# Nanobody mutations against a Tamlana STAS/SEC14 domain-containing protein

Target, a STAS/SEC14 domain-containing protein from Tamlana: MKFEDSSIYKELNPEKLVLPFGEFYLTDKFIVAEIYDGEHVDWSKIELLLTKIESFYKKNTKLAYISHRINDYSVNPQIWSHWENTFDFIVASAIVIYKSTTLMNASIEKVFANKSLKRCRSLEEGINWVNNLKEFA

Starting nanobody, numbered sequentially along the chain: QVQLQESGGGLVQAGGSLRLSCAASGSISSIFVYGWYRQAPGKQRELVAVIDDELNDPADSVKGRFTISRDNAKNTVYLQMDSLRPEDTAVYYCNALVLRYGIQQYWGQGTQVTVSS

The two are predicted to dock like this:
């Protein structure tokens, strides 16, 4: 269930970034984000996260963001539009969903996203979709 | 304005099946999510299933027994309920989310489902 316990984790050997609100795994093409249970994701947390991620990579690197929703937390959905106006290195996102409440929330979030946002049922589906993004062509 | 009209509730024996329908009418072009909720006596209303234009997901408590689906031509959402148990007894409500000036919710009147043992 957690990314660290997946077979894909070993193959990718990602860098791990730990913040007070979650664990983030940095690969060549995408980030896997696992927010801790009970958090509320607001702009200050996203700004911190994306600033640290951007500084980790070379200039002009383009990435996808995979929100791996294995825990229960809340998201201010307007973050998706705000993010897109502030940072340009994330070109598309996936949300991996395991619960109907998470699907309800992710459907609301998609309304605020202008860039590609895919709702997925497994981490493999999300990674596969990201690896085939035309935004990387 | 959006109106939601549920139908298909009733009395059924444990192990039986029912299919609930939710017909949407009015200004329905901006509906982007439908949900089914239920409320048993003395309990809080709980989410049972969600469907949008790409995905659907039943709640964990009913996974494997309930299936949500939609017919866009009829503007109708369905809840197929199989292997019913007495604890599924509740009023079932259809819910729709609409994007206009922010996100607005609309609810149906509810339909009673009673599962006898």
């Amino acid at each position: 269930m957690k990314f660290e316990d997946s077979s894909i984790y070993k193959e990718l050997n990602p860098e791990k970034l730990v913040l007070p609100f979650g664990e983030f795994y940095l690969t060549d093409k995408f980030i896997v984000a696992e927010i801790y249970d009970g958090e509320h994701v607001d702009w200050s947390k996203i700004e911190l996260l994306l600033t640290k991620i951007e500084s980790f990579y070379k200039k002009n690197t383009k990435l996808a963001y995979i929100s791996h929703r294995i825990n229960d937390y809340s998201v201010n959905p307007q973050i998706w539009s705000h993010w897109e106006n502030t940072f340009d290195f994330i070109v598309a996102s996936a949300i991996v969903i395991y619960k109907s409440t998470t699907l309800m929330n992710a459907s609301i979030e998609k309304v605020f996203a202008n860039k590609s946002l895919k709702r997925c049922r497994s981490l493999e589906e999300g990674i596969n979709w990201v690896n085939n993004l035309k935004e990387f062509a | 304005q959006v109106q939601l009209q549920e139908s298909g509730g009733g009395l059924v024996q444990a192990g039986g099946s029912l299919r609930l329908s939710c017909a949407a009418s009015g200004s329905i072009s901006s509906i982007f999510v439908y949900g089914w909720y239920r409320q048993a006596p003395g309990k809080q209303r709980e989410l049972v299933a969600v469907i949008d234009d790409e995905l659907n997901d039943p709640a964990d408590s009913v996974k494997g027994r309930f299936t949500i689906s939609r017919d866009n031509a009829k503007n109708t959402v369905y809840l197929q309920m199989d292997s019913l148990r007495p604890e599924d007894t509740a009023v079932y409500y259809c819910n729709a989310l609409v994007l206009r000036y922010g996100i607005q919710q609309y609810w149906g009147q509810g339909t009673q489902v009673t599962v006898s043992s």

All structures and binding effects here are predicted by computation, not measured at the bench.

## Step 1: Threonine in place of Asp52

This CDR2 variant is predicted to enhance affinity greatly. The binder's Asp52 hydrogen-bonds to target Ser107 and forms a salt bridge with target Arg119; threonine gives up both and rests against target Leu103. A neutral, methyl-bearing side chain may suit this partly hydrophobic spot better than a carboxylate, which is costly to strip of water. The variant becomes the parent sequence.

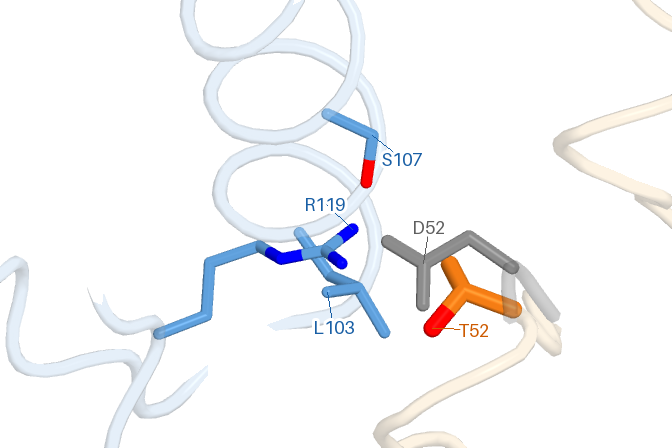
Threonine (orange) replaces Asp52 (gray) near target Leu103, Ser107 and Arg119 (blue). Throughout, dashed lines are the polar contacts of just the one model drawn; the discussion ignores those that don't recur across predictions.

## Step 2: Serine in place of Asn56

The predicted binding outlook is negative. Both residues hydrogen-bond to target Arg121 through their own backbone, and the binder's Asp57 gains contact with target Lys99. These contacts do not explain the decline. The parent sequence keeps Asn56.

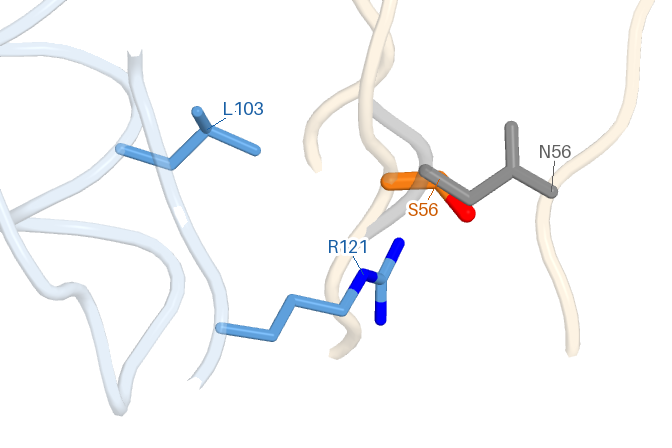
Serine replaces Asn56 near target Leu103 and Arg121.

## Step 3: Glutamine in place of Val33, serine of Thr52, proline of Asp53 and tyrosine of Asn56

Introducing these four mutations sharply decreases predicted affinity, and the binder cannot be placed reliably. In the parent sequence, the four positions meet target Met104, Leu103, Arg119 and Arg121, respectively. Lost hydrophobic contact, lost charge or a constrained CDR2 backbone could each contribute, but their effects cannot be separated. All four are discarded.

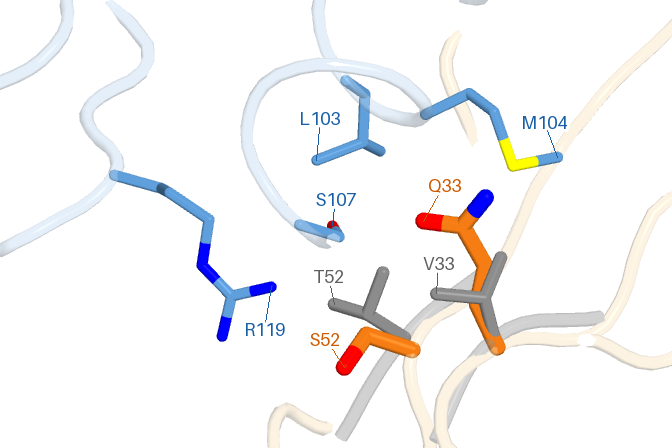
Glutamine in place of Val33 and serine in place of Thr52, overlaid on the parent's pose near target Leu103, Met104, Ser107 and Arg119.

## Step 4: Glycine in place of Asp53

In the modelled complex, this mutation strongly reduces affinity. The binder's Asp53 forms a salt bridge with target Arg119, whereas glycine makes no lasting contact. The neighboring Glu54 also loses its bridge to that arginine, and Thr52 leaves target Leu103, suggesting that the aspartate helps position the loop. Asp53 stays.

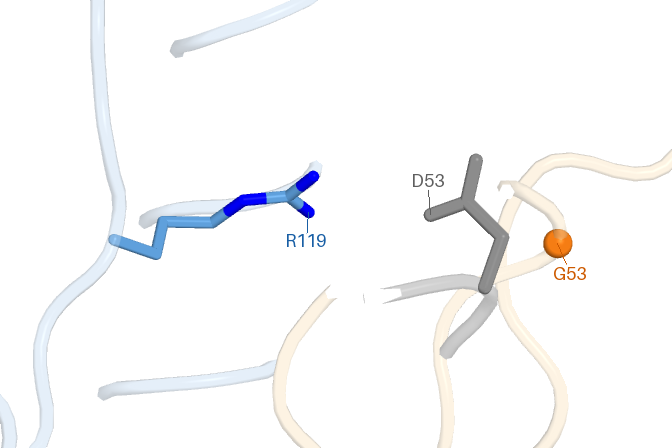
Glycine replaces Asp53 beside target Arg119.

## Step 5: Glycine in place of Phe32

The computed outlook is strongly negative. In CDR1, Phe32 lies against Val111 on the target's helix, and with glycine no dependable binding arrangement emerges. Removing the ring probably sacrifices hydrophobic coverage while loosening the loop. The mutation is dropped.

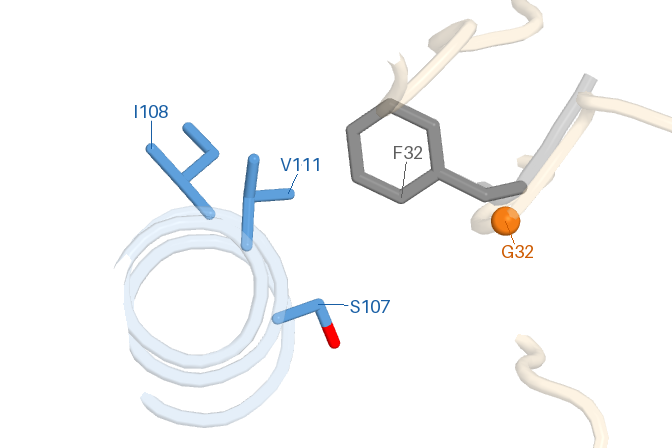
Glycine replaces Phe32 near target Ser107, Ile108 and Val111.

## Step 6: Leucine in place of Phe32

Introducing leucine greatly lowers predicted affinity. It still reaches target Val111, but the binder's Ile103 loses contact with that residue. Hydrophobicity alone seems insufficient here: the ring's size and flat shape may support the surrounding packing. Phe32 remains.

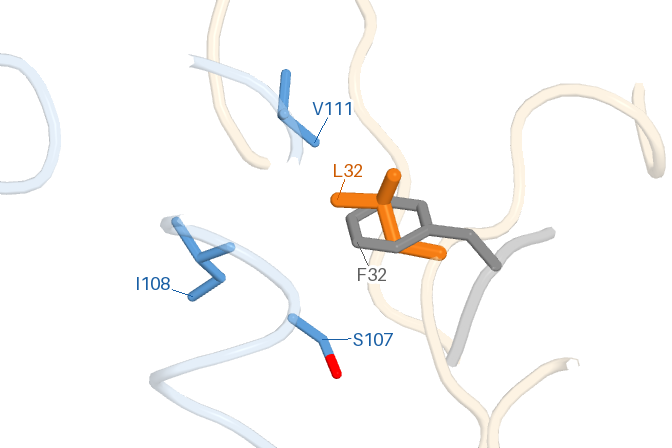
Leucine replaces Phe32 near target Ser107, Ile108 and Val111.

## Step 7: Leucine in place of Pro58

This variant is predicted to enhance affinity. The binder's Pro58 sits against target Leu103, while leucine only grazes target Ser100. Hydrogen bonds appear elsewhere, from binder Glu54, Asp57 and Lys63 to the backbone of target Arg119, Ser100 and Tyr98, respectively. Removing proline's constraint may let CDR2 settle into a better position. Leu58 enters the parent sequence.

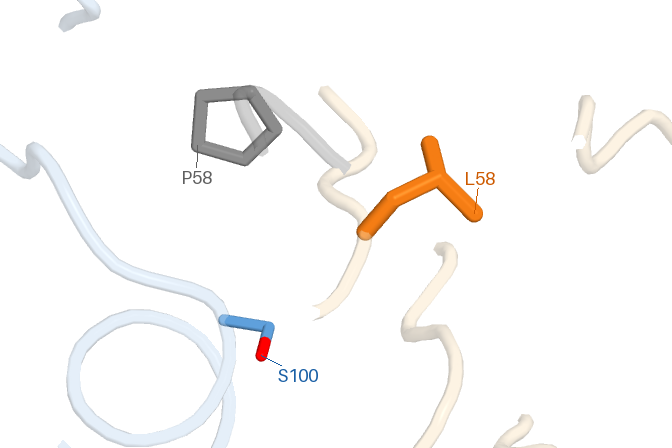
Leucine replaces Pro58 near target Ser100, with the earlier binder overlaid on the new pose.

## Step 8: Serine in place of Asn56, with Leu58 present

The predicted outlook is about neutral. The backbone hydrogen bond to target Arg121 persists, though binder Glu54 loses its bond to the backbone of target Arg119. The contrast with step 2 suggests that serine's effect depends on the surrounding loop. The parent sequence is unchanged.

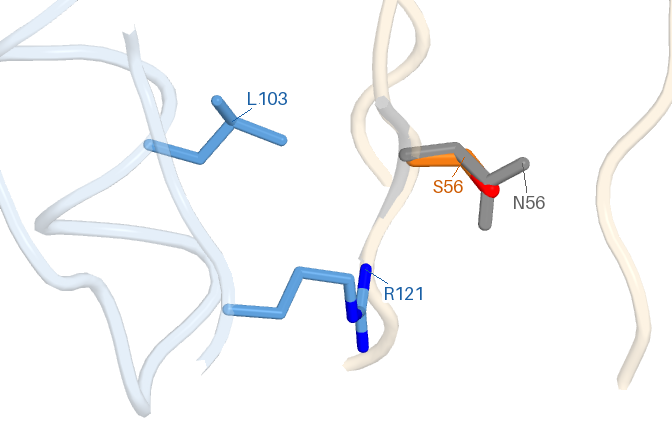
Serine replaces Asn56 in the Leu58 binder, near target Leu103 and Arg121.

## Step 9: Threonine in place of Ile28

Introducing threonine leaves predicted affinity essentially unchanged. Neither side chain at this CDR1 position engages the target consistently, so the added polarity probably has little bearing on the interface. Ile28 is retained.

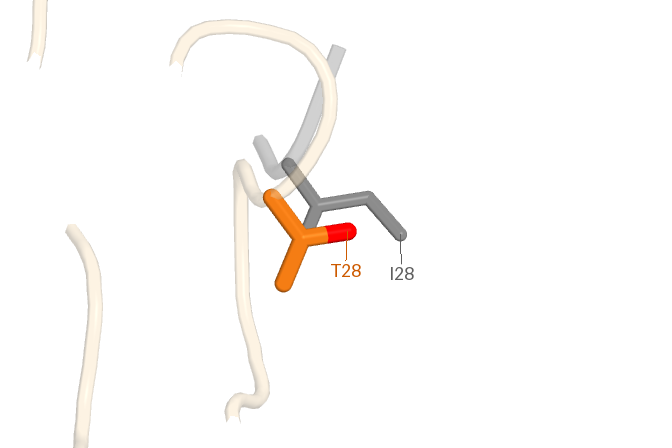
Threonine replaces Ile28, with no target residue close enough to show.

## Step 10: Valine in place of Gln104

This CDR3 mutation is roughly affinity-neutral in the model. The binder's Gln104 has no lasting target contact, and valine finds none either. Added hydrophobicity presumably offers little without a surface to cover. It is not carried forward.

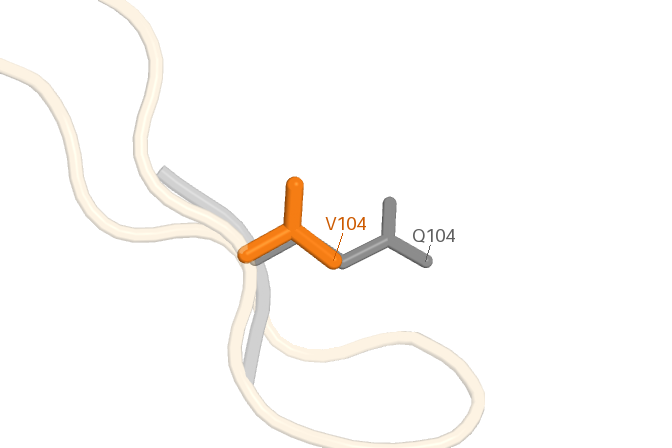
Valine replaces Gln104, with no target residue within drawing range.

## Step 11: Lysine in place of Leu97

The computed binding outlook is strongly negative. Like leucine, lysine at this CDR3 position lies against target Met104 and Ile108, but the binder's framework Tyr37 loses contact with that methionine. A charge beside this hydrophobic patch may be hard to accommodate in the present sequence. The parent sequence keeps Leu97.

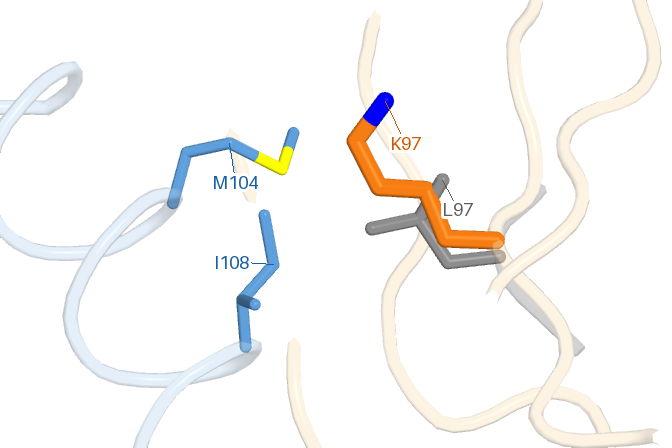
Lysine replaces Leu97 against target Met104 and Ile108.

## Step 12: Phenylalanine in place of Glu54

Introducing phenylalanine sharply decreases predicted affinity. The binder's Glu54 engages target Arg119 through a salt bridge, close packing and a hydrogen bond to its backbone. Phenylalanine only brushes the arginine, and binder Lys63 loses its bond to target Tyr98. A ring apparently cannot replace the carboxylate's interactions, so Glu54 stays.

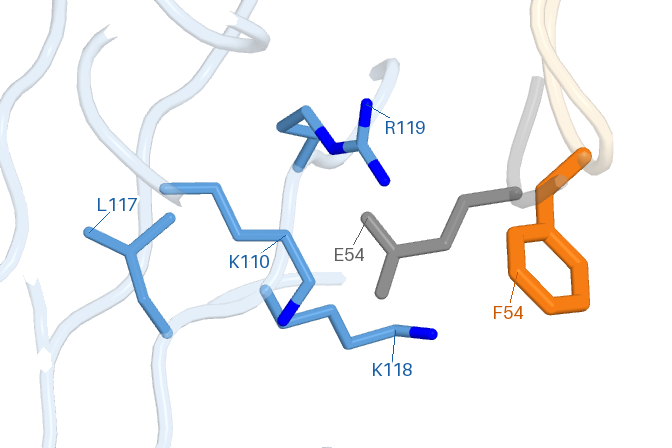
Phenylalanine replaces Glu54 near target Lys110, Leu117, Lys118 and Arg119.

## Step 13: Aspartate in place of Thr52

This reversion is predicted to reduce affinity greatly. The binder's Thr52 now touches target Leu103 and Arg119. Aspartate restores the hydrogen bond to target Ser107 and the salt bridge to Arg119, but binder Glu54 loses its packing and backbone bond with Arg119, and Leu55 separates from target Arg121. A third consecutive acid may compete with binder Asp53 and Glu54 for one arginine. Thr52 is kept.

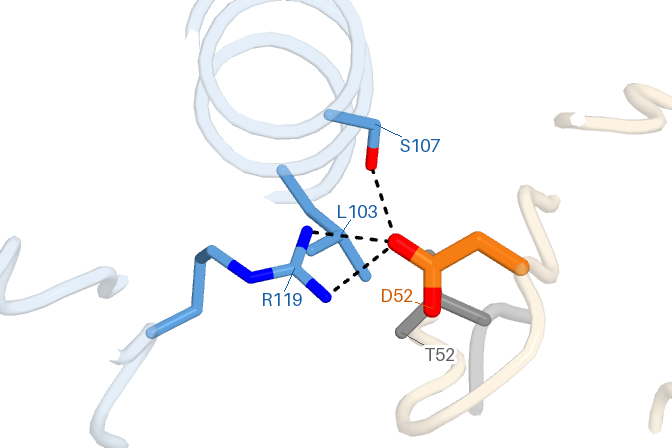
Aspartate replaces Thr52 near target Leu103, Ser107 and Arg119.

## Step 14: Aspartate in place of Asn56

The modelled outlook is about neutral. Aspartate keeps the backbone bond to target Arg121 and adds a salt bridge with it. Binder Glu54 gains a bridge to target Lys110, while binder Ile103 leaves target Ile108. The new charge pairs may barely repay the cost of shedding water and losing that contact. The mutation is not adopted.

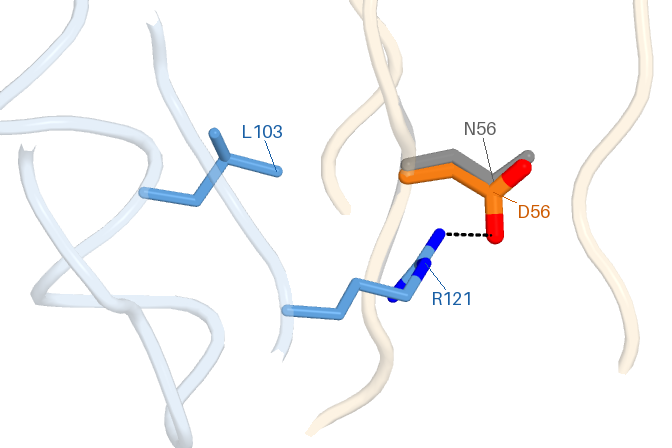
Aspartate replaces Asn56 near target Leu103 and Arg121.

## Step 15: Serine in place of Asn56, lysine of Leu97, glycine of Tyr101 and aspartate of Gln105

Introducing these four mutations increases predicted affinity. Ser56 preserves the backbone bond to target Arg121, and Lys97 still meets target Met104 and Ile108. Binder positions 101 and 105 make no consistent target contact before or after. Binder Phe32, Val33 and Ile103 gain contacts with target Ile108, Ser107 and Phe112, respectively, while Thr52 and Glu54 lose some of theirs.

Lys97 alone is strongly unfavorable in step 11, so context matters. Asp105 might offset its charge, or Gly101 might let CDR3 adjust, but no single mutation can be credited. All four enter the parent sequence.

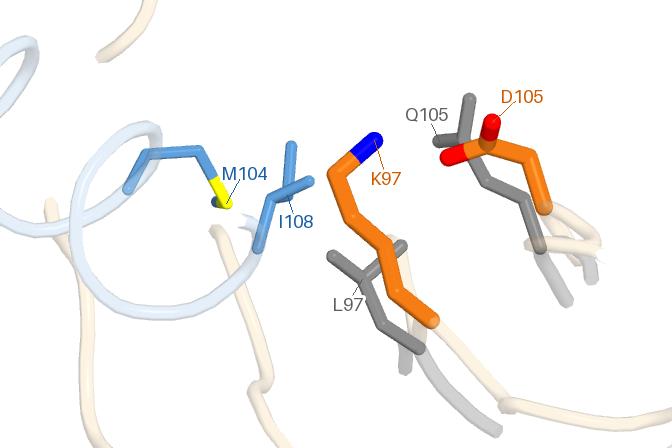
Lysine in place of Leu97 and aspartate in place of Gln105, shown with target Met104 and Ile108.

## Step 16: Histidine in place of Phe32, glutamate of Thr52, tyrosine of Leu55 and methionine of Ile103

This variant is predicted to reduce affinity severely and has no trustworthy placement on the target. In the parent sequence, Phe32 and Ile103 together cover target Ser107, Ile108, Val111 and Phe112, while Thr52 and Leu55 both touch target Arg119. Losing Phe32 and acidifying position 52 echo earlier unfavorable steps, though neither is isolated here. The set is discarded.

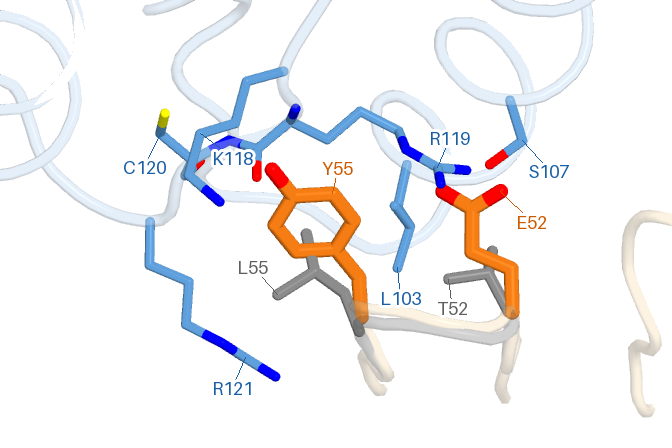
Tyrosine in place of Leu55 and glutamate in place of Thr52, overlaid on the parent's pose near target Leu103, Ser107, Arg119 and Arg121.

## Step 17: Serine in place of Leu55

The predicted outlook is strongly negative, and the binder's position becomes uncertain. Leu55 in CDR2 nestles among target Leu103, Arg119 and Arg121. Serine is probably too small and polar to cover the leucine and the arginines' hydrocarbon stems. Leu55 remains.

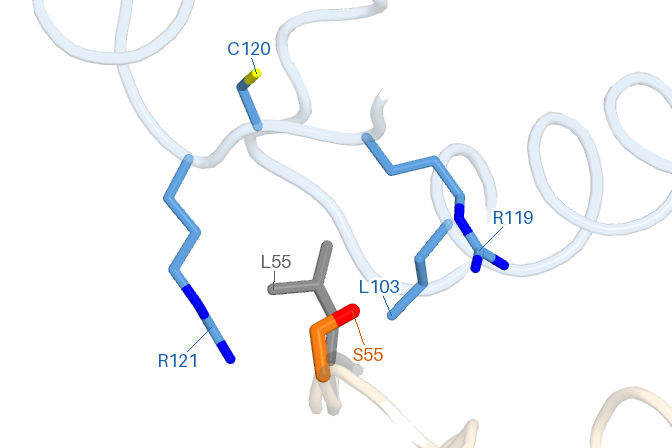
Serine replaces Leu55, overlaid on the parent's pose near target Leu103, Arg119, Cys120 and Arg121.

## Step 18: Asparagine in place of Asp53

Introducing asparagine greatly decreases predicted affinity. The salt bridge to target Arg119 disappears, and no lasting contact replaces it. Asparagine is nearly aspartate's size, so this result, together with glycine in step 4, points to the negative charge as the key feature. Asp53 stays.

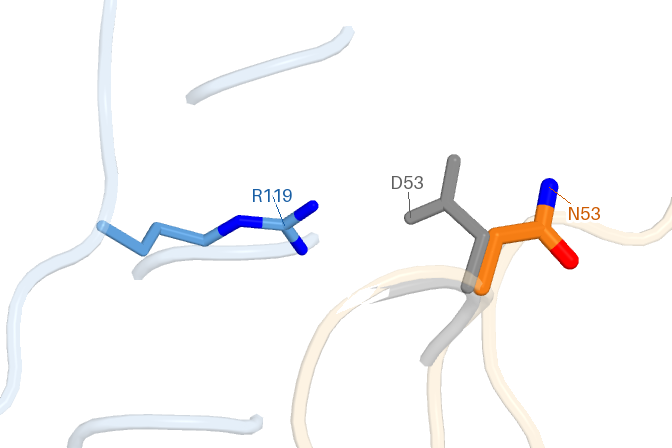
Asparagine replaces Asp53 beside target Arg119.

## What the predictions favor against this target

The best design comes from step 15 and carries Thr52, Ser56, Leu58, Lys97, Gly101 and Asp105. It is predicted to bind far better than the starting nanobody, with a confidently modelled interface.

Its sequence: QVQLQESGGGLVQAGGSLRLSCAASGSISSIFVYGWYRQAPGKQRELVAVITDELSDLADSVKGRFTISRDNAKNTVYLQMDSLRPEDTAVYYCNAKVLRGGIQDYWGQGTQVTVSS

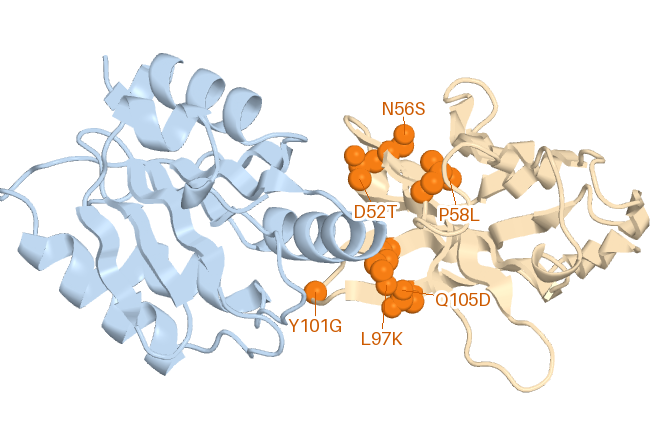
The final complex, with the target pale blue, the binder pale orange and side chains that differ from the start as orange spheres.

On the target's helix, the predictions favor broad hydrophobic coverage. Binder Phe32 spans target Ser107, Ile108 and Val111, and its ring outperforms both leucine and glycine. Binder Val33, Tyr37, Leu47, Val50 and Lys97 surround target Met104, while Leu99 and Ile103 extend coverage to target Val111 and Phe112. Most of these supporting positions are not tested individually.

Around target Arg119, the predictions favor acids at binder positions 53 and 54, neutral threonine at 52 and hydrophobic leucine at 55. Binder position 56 bonds to target Arg121 through its backbone and accepts asparagine, serine or aspartate once Leu58 is present. Leucine is preferred to proline at 58, possibly because it lets binder Asp57 and its neighbors reach the target's backbone.

The changes to avoid are shrinking the binder's Phe32 or Leu55, removing either acid at 53 or 54, restoring aspartate at 52, and introducing Lys97 without its accompanying mutations. An extra salt bridge does not by itself improve predicted binding, and the single mutations away from the interface, at binder positions 28 and 104, change little.